Researcher: An aspartate on a helix of the target sits among several residues of our nanobody. The target is a flagellar FlbD family protein from Micrococcales.

Its sequence is: MITVTRRNGTAFALNPDLIERVEATPDTVITLVSGTKYVVSESVQQIVDEVCQFRASVLMATAHPAPPSSPRVRLHSVSNSEK

The starting nanobody is: EVQLVESGGGLVQPGGSLRLSCAASGFTFSIYYMSWVRQAPGKGLEWIGRILILGYTDYNPSLKSLVTISRDNSKNTLYLQMNSLRAEDTATYYCARQPFYGGNSPAAILSSLKYWGQGTTVTVSS

The two are predicted to dock like this:
């Protein structure tokens, strides 16, 4: 799945296997194989990148890398922000 | 294990420039979106921008004229170039790895970040 954002700001997950084409006219329009169209805020280049990352992530999952256990990351201690 | 190590921070004069680096290890760097985030003393987190896997960049609109993000996948290194620095740019700067299929807005990106570096401190002062 890739994440795309409608012009009103709402995001949704889109199955990239259903994309027929992506065009800028001048807004970015995703046309599905069904003929359904979405106007999205992402650029054509960003949609291409998201599809590329999706396919790369699927290939990485088929290689079955050991999933990271508890991540060793430091979260910022911030009094007034989300974590 | 995922490790992110920022470097290049320090003291710089107003109007100056600085390039930060982030060394990544323990994961396939080239397939992850990478973000820069900063936190000024006593303030919340502010998303600066990100770089996608094909090299496209997406910036916080308030900062986009001042910053440039780049990556070198052969060195597993993320860069942040900052220009025309001001006192309000004094902060700790962090690189972070975005999860797959994250949101595309600054708020959604920030709330999704789980893997952060320790940060490097930039002080802009005369």
């Amino acid at each position: 799945m890739i994440t795309v954002t409608r012009r009103n700001g709402t995001a949704f997950a889109l199955n990239p296997d259903l994309i027929e084409r992506v065009e800028a006219t001048p807004d970015t329009v995703i046309t599905l194989v069904s003929g359904t169209k979405y106007v999205v805020s992402e650029s054509v280049q960003q949609i291409v990148d998201e599809v590329c990352q999706f396919r790369a992530s699927v290939l990485m999952a088929t290689a079955h890398p050991a999933p990271p256990s508890s991540p060793r990351v430091r979260l910022h201690s911030v009094s007034n922000s989300e974590k | 294990e995922v490790q992110l190590v920022e470097s290049g921070g320090g003291l710089v004069q107003p109007g100056g420039s600085l390039r930060l680096s982030c060394a990544a290890s323990g994961f396939t760097f080239s397939i992850y979106y990478m973000s820069w985030v900063r936190q000024a003393p006593g303030k919340g987190l502010e998303w600066i921008g990100r770089i996608l896997i094909l090299g496209y960049t997406d910036y916080n609109p308030s900062l986009k004229s001042l910053v440039t993000i780049s990556r070198d996948n052969s060195k597993n290194t993320l860069y942040l170039q900052m220009n025309s620095l001001r006192a309000e740019d004094t902060a700790t700067y962090y690189c972070a790895r975005q999860p797959f299929y994250g949101g595309n807005s600054p708020a959604a990106i920030l709330s999704s970040l789980k893997y952060w570096g320790q940060g490097t401190t930039v002080t802009v002062s005369s």

Modeller: That is target D49, which hydrogen-bonds to binder Y33 and the backbone of binder I53 and L54. Numbering runs sequentially along each chain, without an antibody scheme. All structures and binding effects here are computed, and none has been checked by experiment.

Researcher: Round 1 mutates the binder with I53→L + L54→V. Besides those backbone bonds, I53 rests against target C52 and Q53, and L54 against target D49 and C52. Which way does affinity move?

Modeller: Sharply downward in the prediction, with no reliable docking. The start remains the parent, the best design so far. Both mutations preserve hydrophobicity, so shape may matter here.

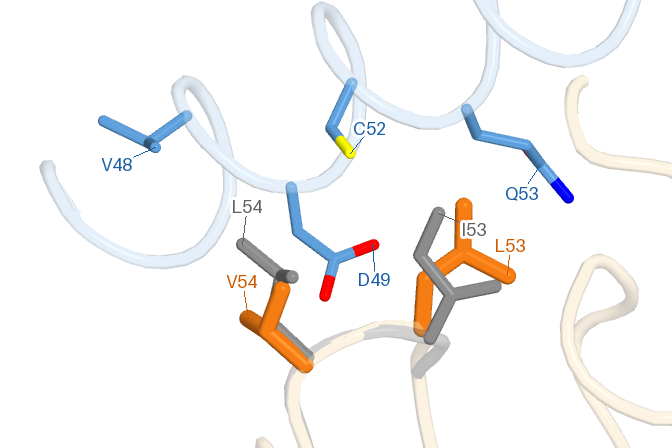
I53→L + L54→V on the parent's pose near target D49, C52 and Q53, with old side chains gray, new ones orange and target residues blue. Here and below, any dashes link polar atoms that lie close in one sampled model; the text counts only contacts that most of the models share.

Researcher: Round 2 is Y33→F + L52→F. Y33 hydrogen-bonds to target D49 and the E50 backbone, while L52 touches target Q46 and D49. Is this better, worse or the same?

Modeller: Far worse, as modelled, with no dependable pose. Losing the hydroxyl or enlarging L52 could each be responsible.

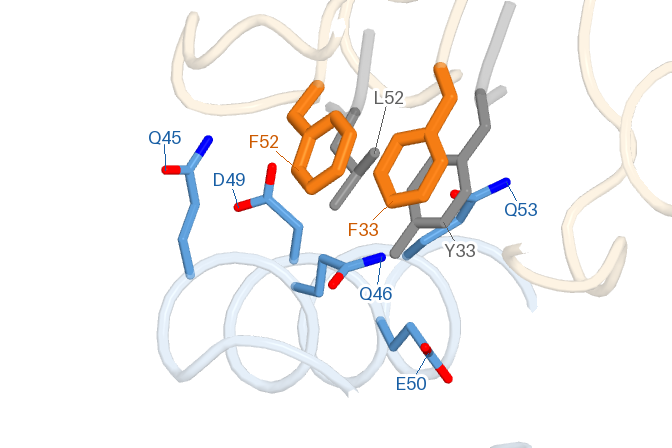
Y33→F + L52→F near target Q46, D49 and E50.

Researcher: In round 3, Y56→L replaces a ring lying against target Q45. Is binding lower or higher?

Modeller: Predicted binding is higher, and this becomes the parent. L56 reaches both Q45 and Q46 on the target, while binder L52 releases Q46. Leucine may fit these glutamines more comfortably.

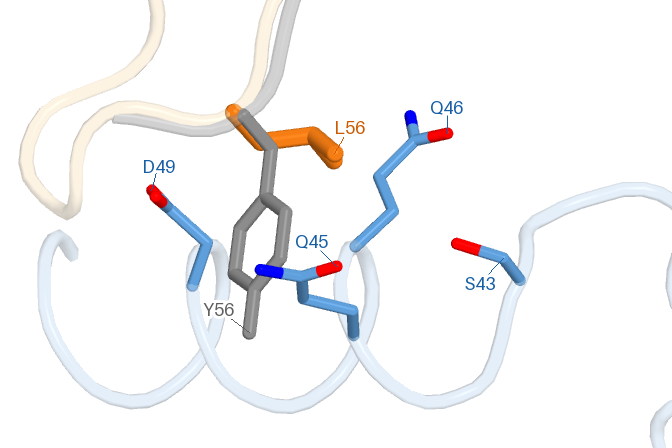
Y56→L near target Q45 and Q46.

Researcher: Round 4 is I31→M + Y101→I. I31 touches target A56 and M60 and bonds through its backbone to target Q53; Y101 meets target F54. Is affinity expected to increase?

Modeller: No, a large decrease is expected. The binder cannot be placed reliably, so the contacts single out neither mutation.

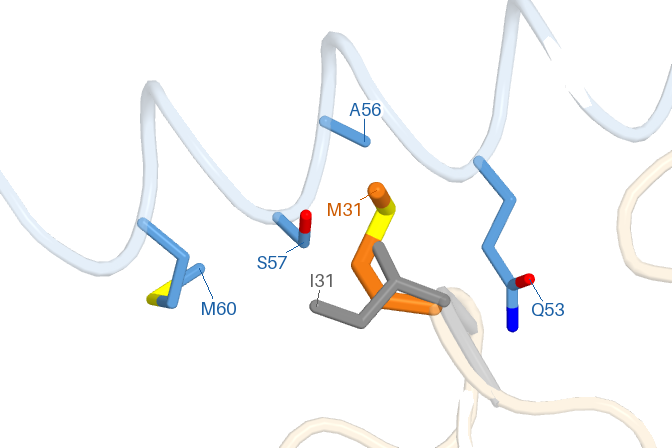
I31→M on the parent's pose near target A56 and M60.

Researcher: Round 5 is L54→N + Y101→E, where L54 contacts target D49 and C52, and Y101 target F54. What happens to binding?

Modeller: It is predicted to deteriorate greatly, with no convincing complex. Polar replacements may suit these packing contacts poorly, but their effects cannot be separated.

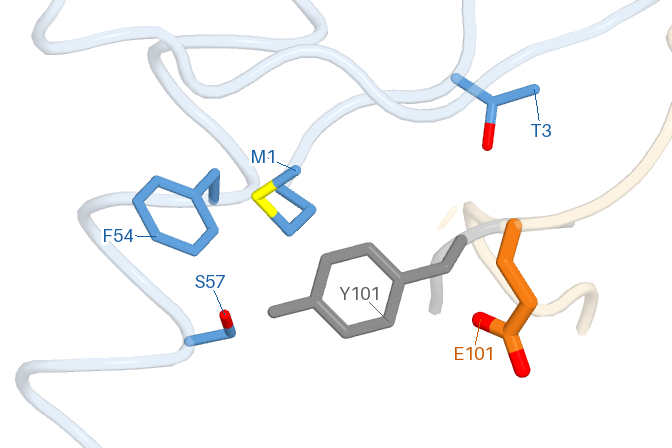
Y101→E on the parent's pose near target M1 and F54.

Researcher: Round 6 is L54→I + G102→L. L54 lies against target D49 and C52, and G102 only grazes target T3. Is the binder likely to be stickier?

Modeller: No, it is modelled as much less sticky, without a settled pose. Branching near the backbone at 54, or bulk at 102, might disturb a loop.

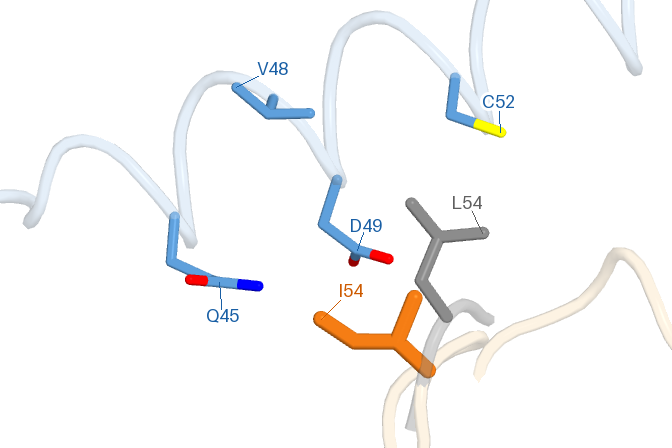
L54→I near target D49 and C52.

Researcher: Round 7, Y101→F, removes the hydroxyl from the ring against target F54. Where does affinity go?

Modeller: Predicted affinity stays about level, so the parent stands. F101 keeps that contact and adds a backbone hydrogen bond to target T3. The hydroxyl appears dispensable.

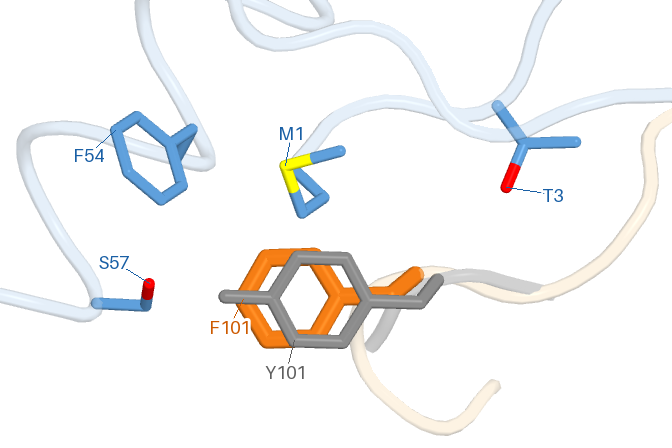
Y101→F near target T3 and F54.

Researcher: Round 8 is Y33→R + I53→L. Y33 bonds to target D49 and the E50 backbone, and I53 touches target C52 and Q53. How does this compare with the parent?

Modeller: It is predicted to be worse. R33 forms a salt bridge with target D49 and L53 keeps isoleucine's contacts, but binder L54 stops packing against D49. A charge pair may not replace tyrosine's fit, though either mutation could carry the cost.

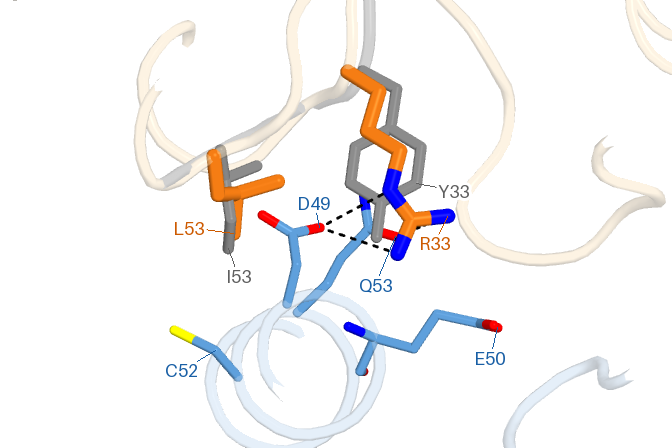
Y33→R + I53→L near target D49, E50, C52 and Q53.

Researcher: Round 9 is R50→H + Y101→F. Binder R50 just brushes target Q46, and Y101 meets target F54. Does binding end up lower or higher?

Modeller: Much lower by prediction, with no trustworthy pose. Since Y101→F alone is neutral, suspicion falls on R50→H, although arginine's slight contact does not explain the loss.

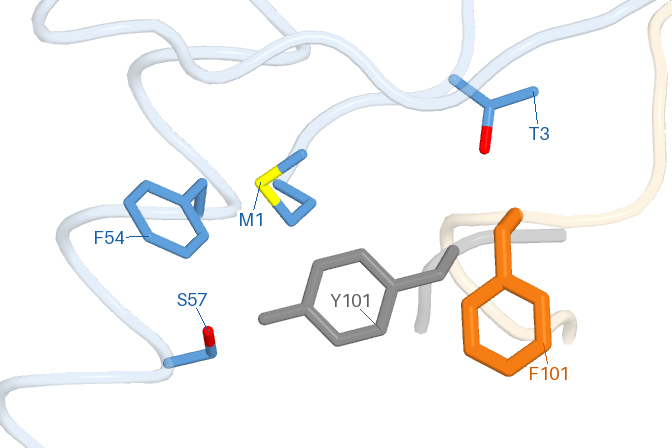
Y101→F on the parent's pose near target T3 and F54.

Researcher: Round 10, G102→S, changes the glycine skimming target T3. Should we expect higher affinity?

Modeller: No, essentially no change is expected, and glycine stays. Serine also hardly reaches T3, apparently adding little.

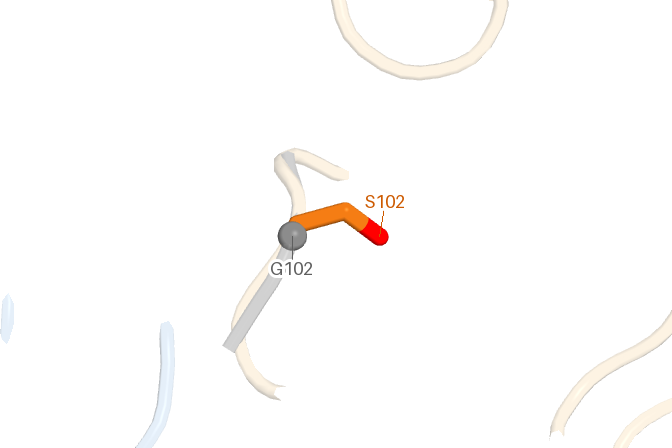
G102→S, with the old binder laid onto the new pose.

Researcher: Round 11 is I53→Y + F100→H. I53 contacts target C52 and Q53, and F100 target Q53 and S57. What becomes of binding?

Modeller: Computed binding deteriorates severely, and placement is uncertain. Tyrosine might crowd the helix, or histidine might pack less well than phenylalanine.

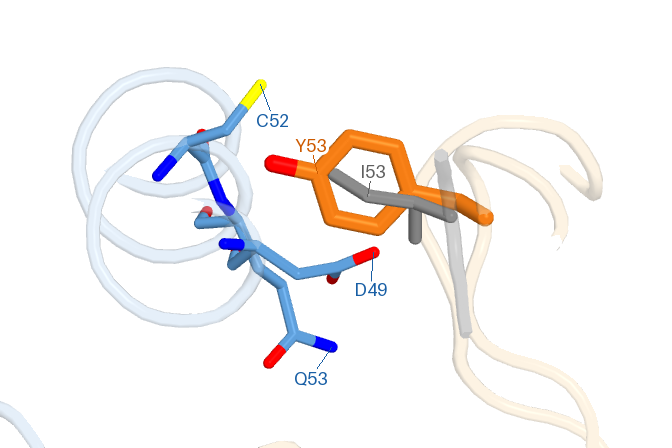
I53→Y on the parent's pose near target C52 and Q53.

Researcher: Round 12 is L52→F alone, at the leucine against target D49. Is that likely to be stickier?

Modeller: No, far less sticky in the prediction, with no credible docking. The ring is probably too bulky, which could also suffice to explain round 2.

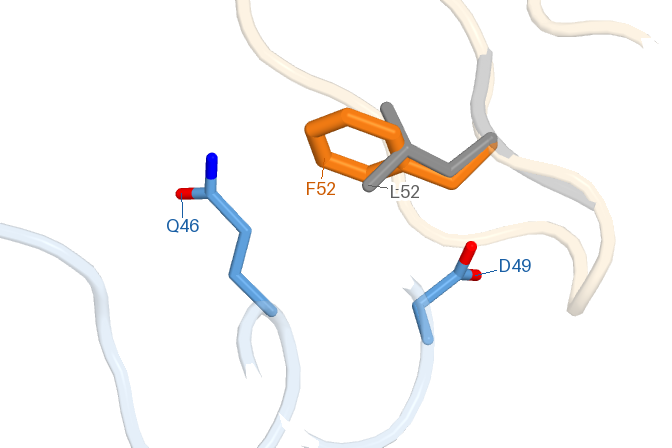
L52→F on the parent's pose near target Q46 and D49.

Researcher: Round 13 is Y32→H + Q98→R. Y32 grazes target Q53, and Q98 has no lasting target contact. Which direction does affinity take?

Modeller: Upward, as predicted, and both mutations join the parent. H32 still only grazes Q53, and R98 has no consistent partner. Binder G102 gains a backbone hydrogen bond to target T3, so the benefit may be indirect.

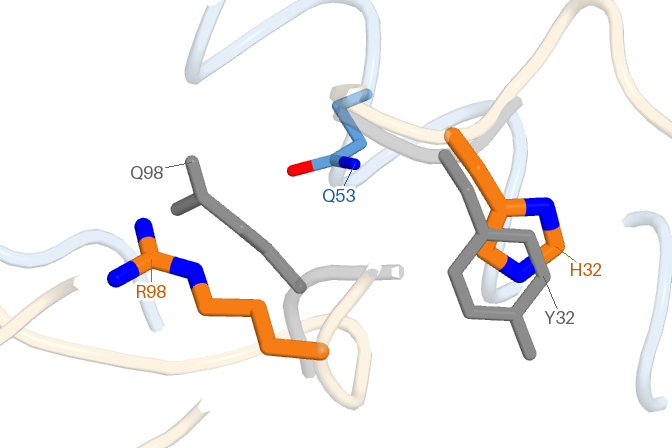
Y32→H + Q98→R near target Q53.

Researcher: Round 14, F100→E, replaces the ring against target Q53 and S57. Better, worse or the same?

Modeller: Far worse, as modelled. E100 makes no stable target contact, the pose moves, and binder Y33 loses its packing against target D49. The ring probably helps seat the binder along the helix.

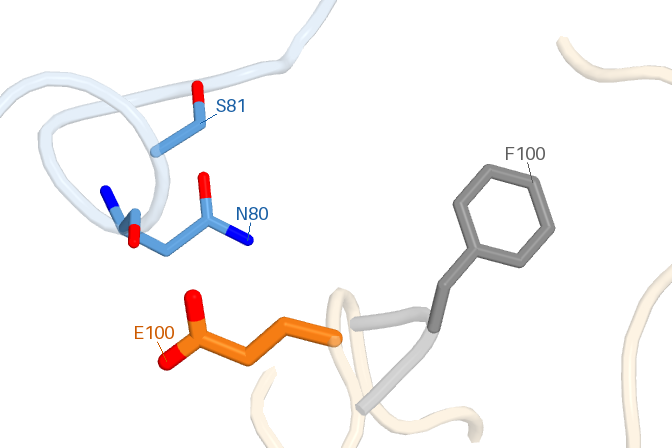
F100→E near target N80 and S81, with the old binder laid onto the new pose.

Researcher: Round 15 is Y33→I. Y33 lies against target D49 and Q53, bonding to D49 and the E50 backbone. Is binding lower or higher afterward?

Modeller: Predicted binding is far lower, and no clear pose emerges. Isoleucine offers neither the flat ring nor the hydroxyl, and either loss may matter.

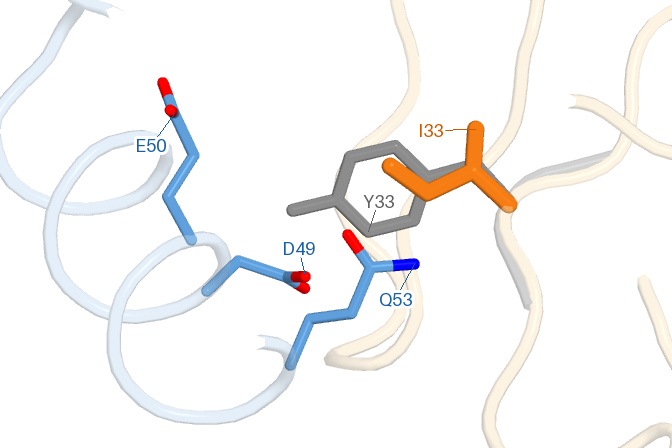
Y33→I on the parent's pose near target D49, E50 and Q53.

Researcher: Round 16 is Y101→L + K114→D. In this parent Y101 touches target M1, while K114 has no persistent target contact. Is an affinity gain expected?

Modeller: Yes, a gain is expected, and this becomes the parent. The pose adjusts, with L101 against target M1 and I2 and its backbone bonded to T3. Binder R98 gains a salt bridge to target E50, while binder Y33 and N104 add packing against target E50 and E42, respectively. D114 still lacks a regular partner. Leucine may let the loop settle better, but neither mutation is tested alone.

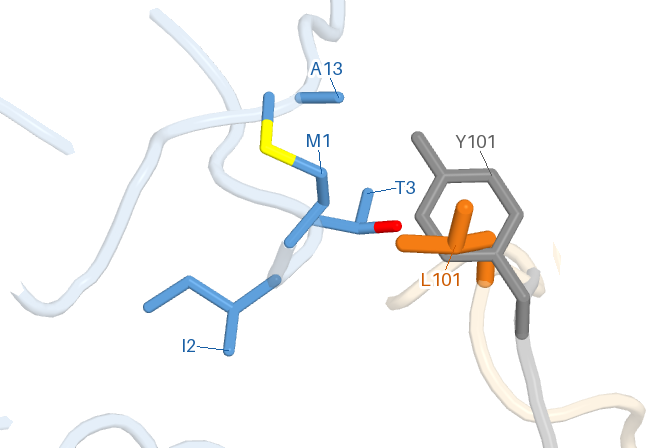
Y101→L near target M1, I2 and T3.

Researcher: Round 17 is R98→A + L101→S. R98 pairs with target E50 and hydrogen-bonds to Q53; L101 touches target M1 and I2. How does binding respond?

Modeller: It is predicted to deteriorate. A98 loses arginine's contacts, and S101 leaves M1 and I2 for target E50, keeping its backbone bond to T3. The pose shifts and binder F100 loses its packing. New hydrogen bonds from binder P99 and N104 apparently cannot compensate.

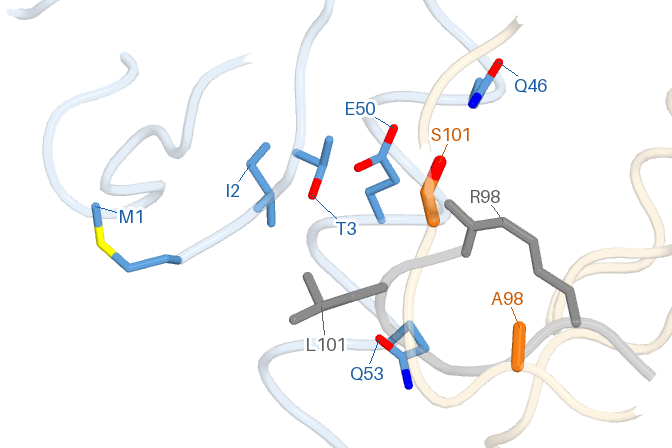
R98→A + L101→S near target M1, I2, E50 and Q53.

Researcher: Round 18, L54→H, changes the leucine against target D49 and C52. Is a stickier binder likely?

Modeller: No, a much less sticky one is predicted. H54 keeps the backbone bond and the C52 contact, but trades packing against D49 for another hydrogen bond. Leucine's nonpolar shape seems more valuable.

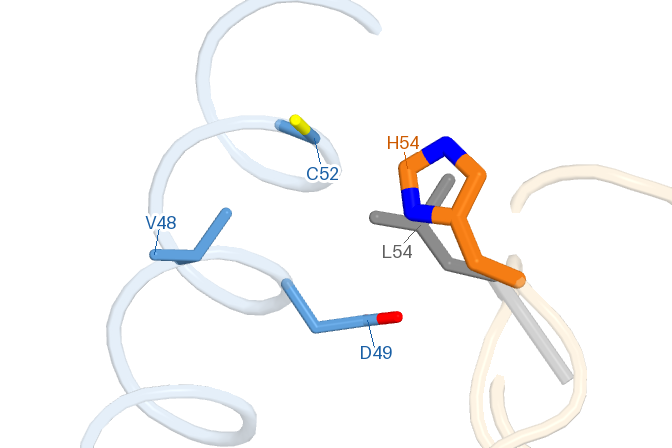
L54→H near target V48, D49 and C52.

Researcher: Round 19 is L56→M + G102→A. L56 touches target Q45 and Q46, and G102's backbone bonds to target T3. Which way does affinity shift?

Modeller: Steeply downward in the prediction. M56 keeps both contacts, but A102 loses the T3 bond, and target E50 loses its packing with binder Y33 and salt bridge with binder R98. Alanine might disturb the loop, though serine is tolerated in an earlier parent and methionine may contribute.

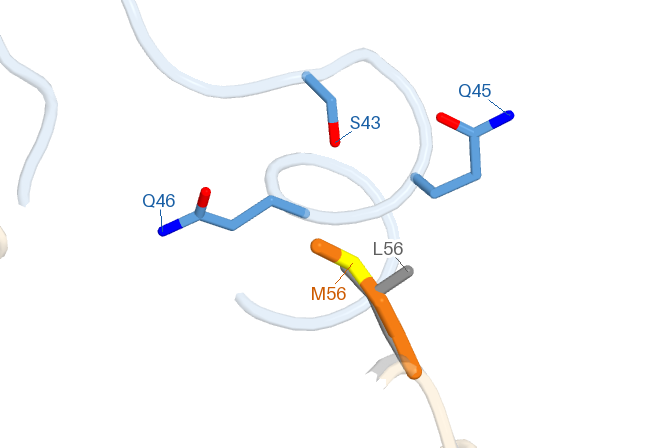
L56→M near target Q45 and Q46, with the old binder laid onto the new pose.

Researcher: Which design ranks highest overall?

Modeller: The round 16 design, carrying Y32→H + Y56→L + Q98→R + Y101→L + K114→D. It is predicted to bind far better than the start, with a confidently modelled interface.

Its sequence is: EVQLVESGGGLVQPGGSLRLSCAASGFTFSIHYMSWVRQAPGKGLEWIGRILILGLTDYNPSLKSLVTISRDNSKNTLYLQMNSLRAEDTATYYCARRPFLGGNSPAAILSSLDYWGQGTTVTVSS

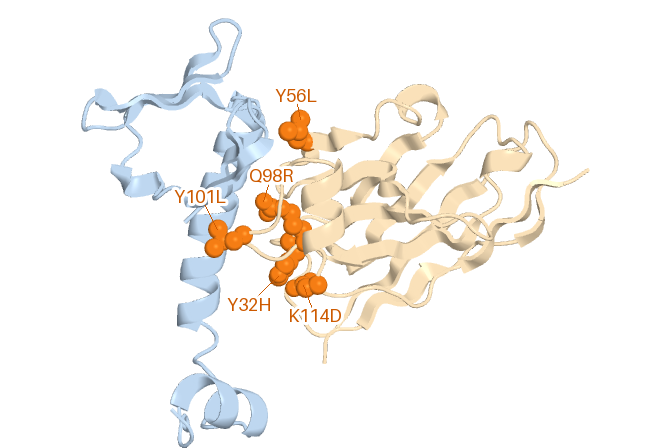
The whole final complex, with the target pale blue, the binder pale orange and side chains differing from the start as orange spheres.

Researcher: What does this target want from a binder?

Modeller: The predictions favor a close fit around target D49, C52 and Q53, supplied by binder Y33's ring and hydroxyl and the aliphatic L52, I53 and L54. Along that helix, they favor leucine at binder 56 against target Q45 and Q46, arginine at 98 opposite target E50, and phenylalanine at 100 against target Q53 and S57. At the target's N-terminus, binder L101 provides hydrophobic packing and, with G102 and N104, hydrogen bonds to target T3. Support for R98 and L101 comes from paired mutations, as does the case for keeping I53.

The predictions disfavor phenylalanine at binder 52, histidine at 54, isoleucine at 33 and glutamate at 100, and suggest keeping binder R50. Around target D49, they favor preserving snug packing over trading it for an extra hydrogen bond or salt bridge.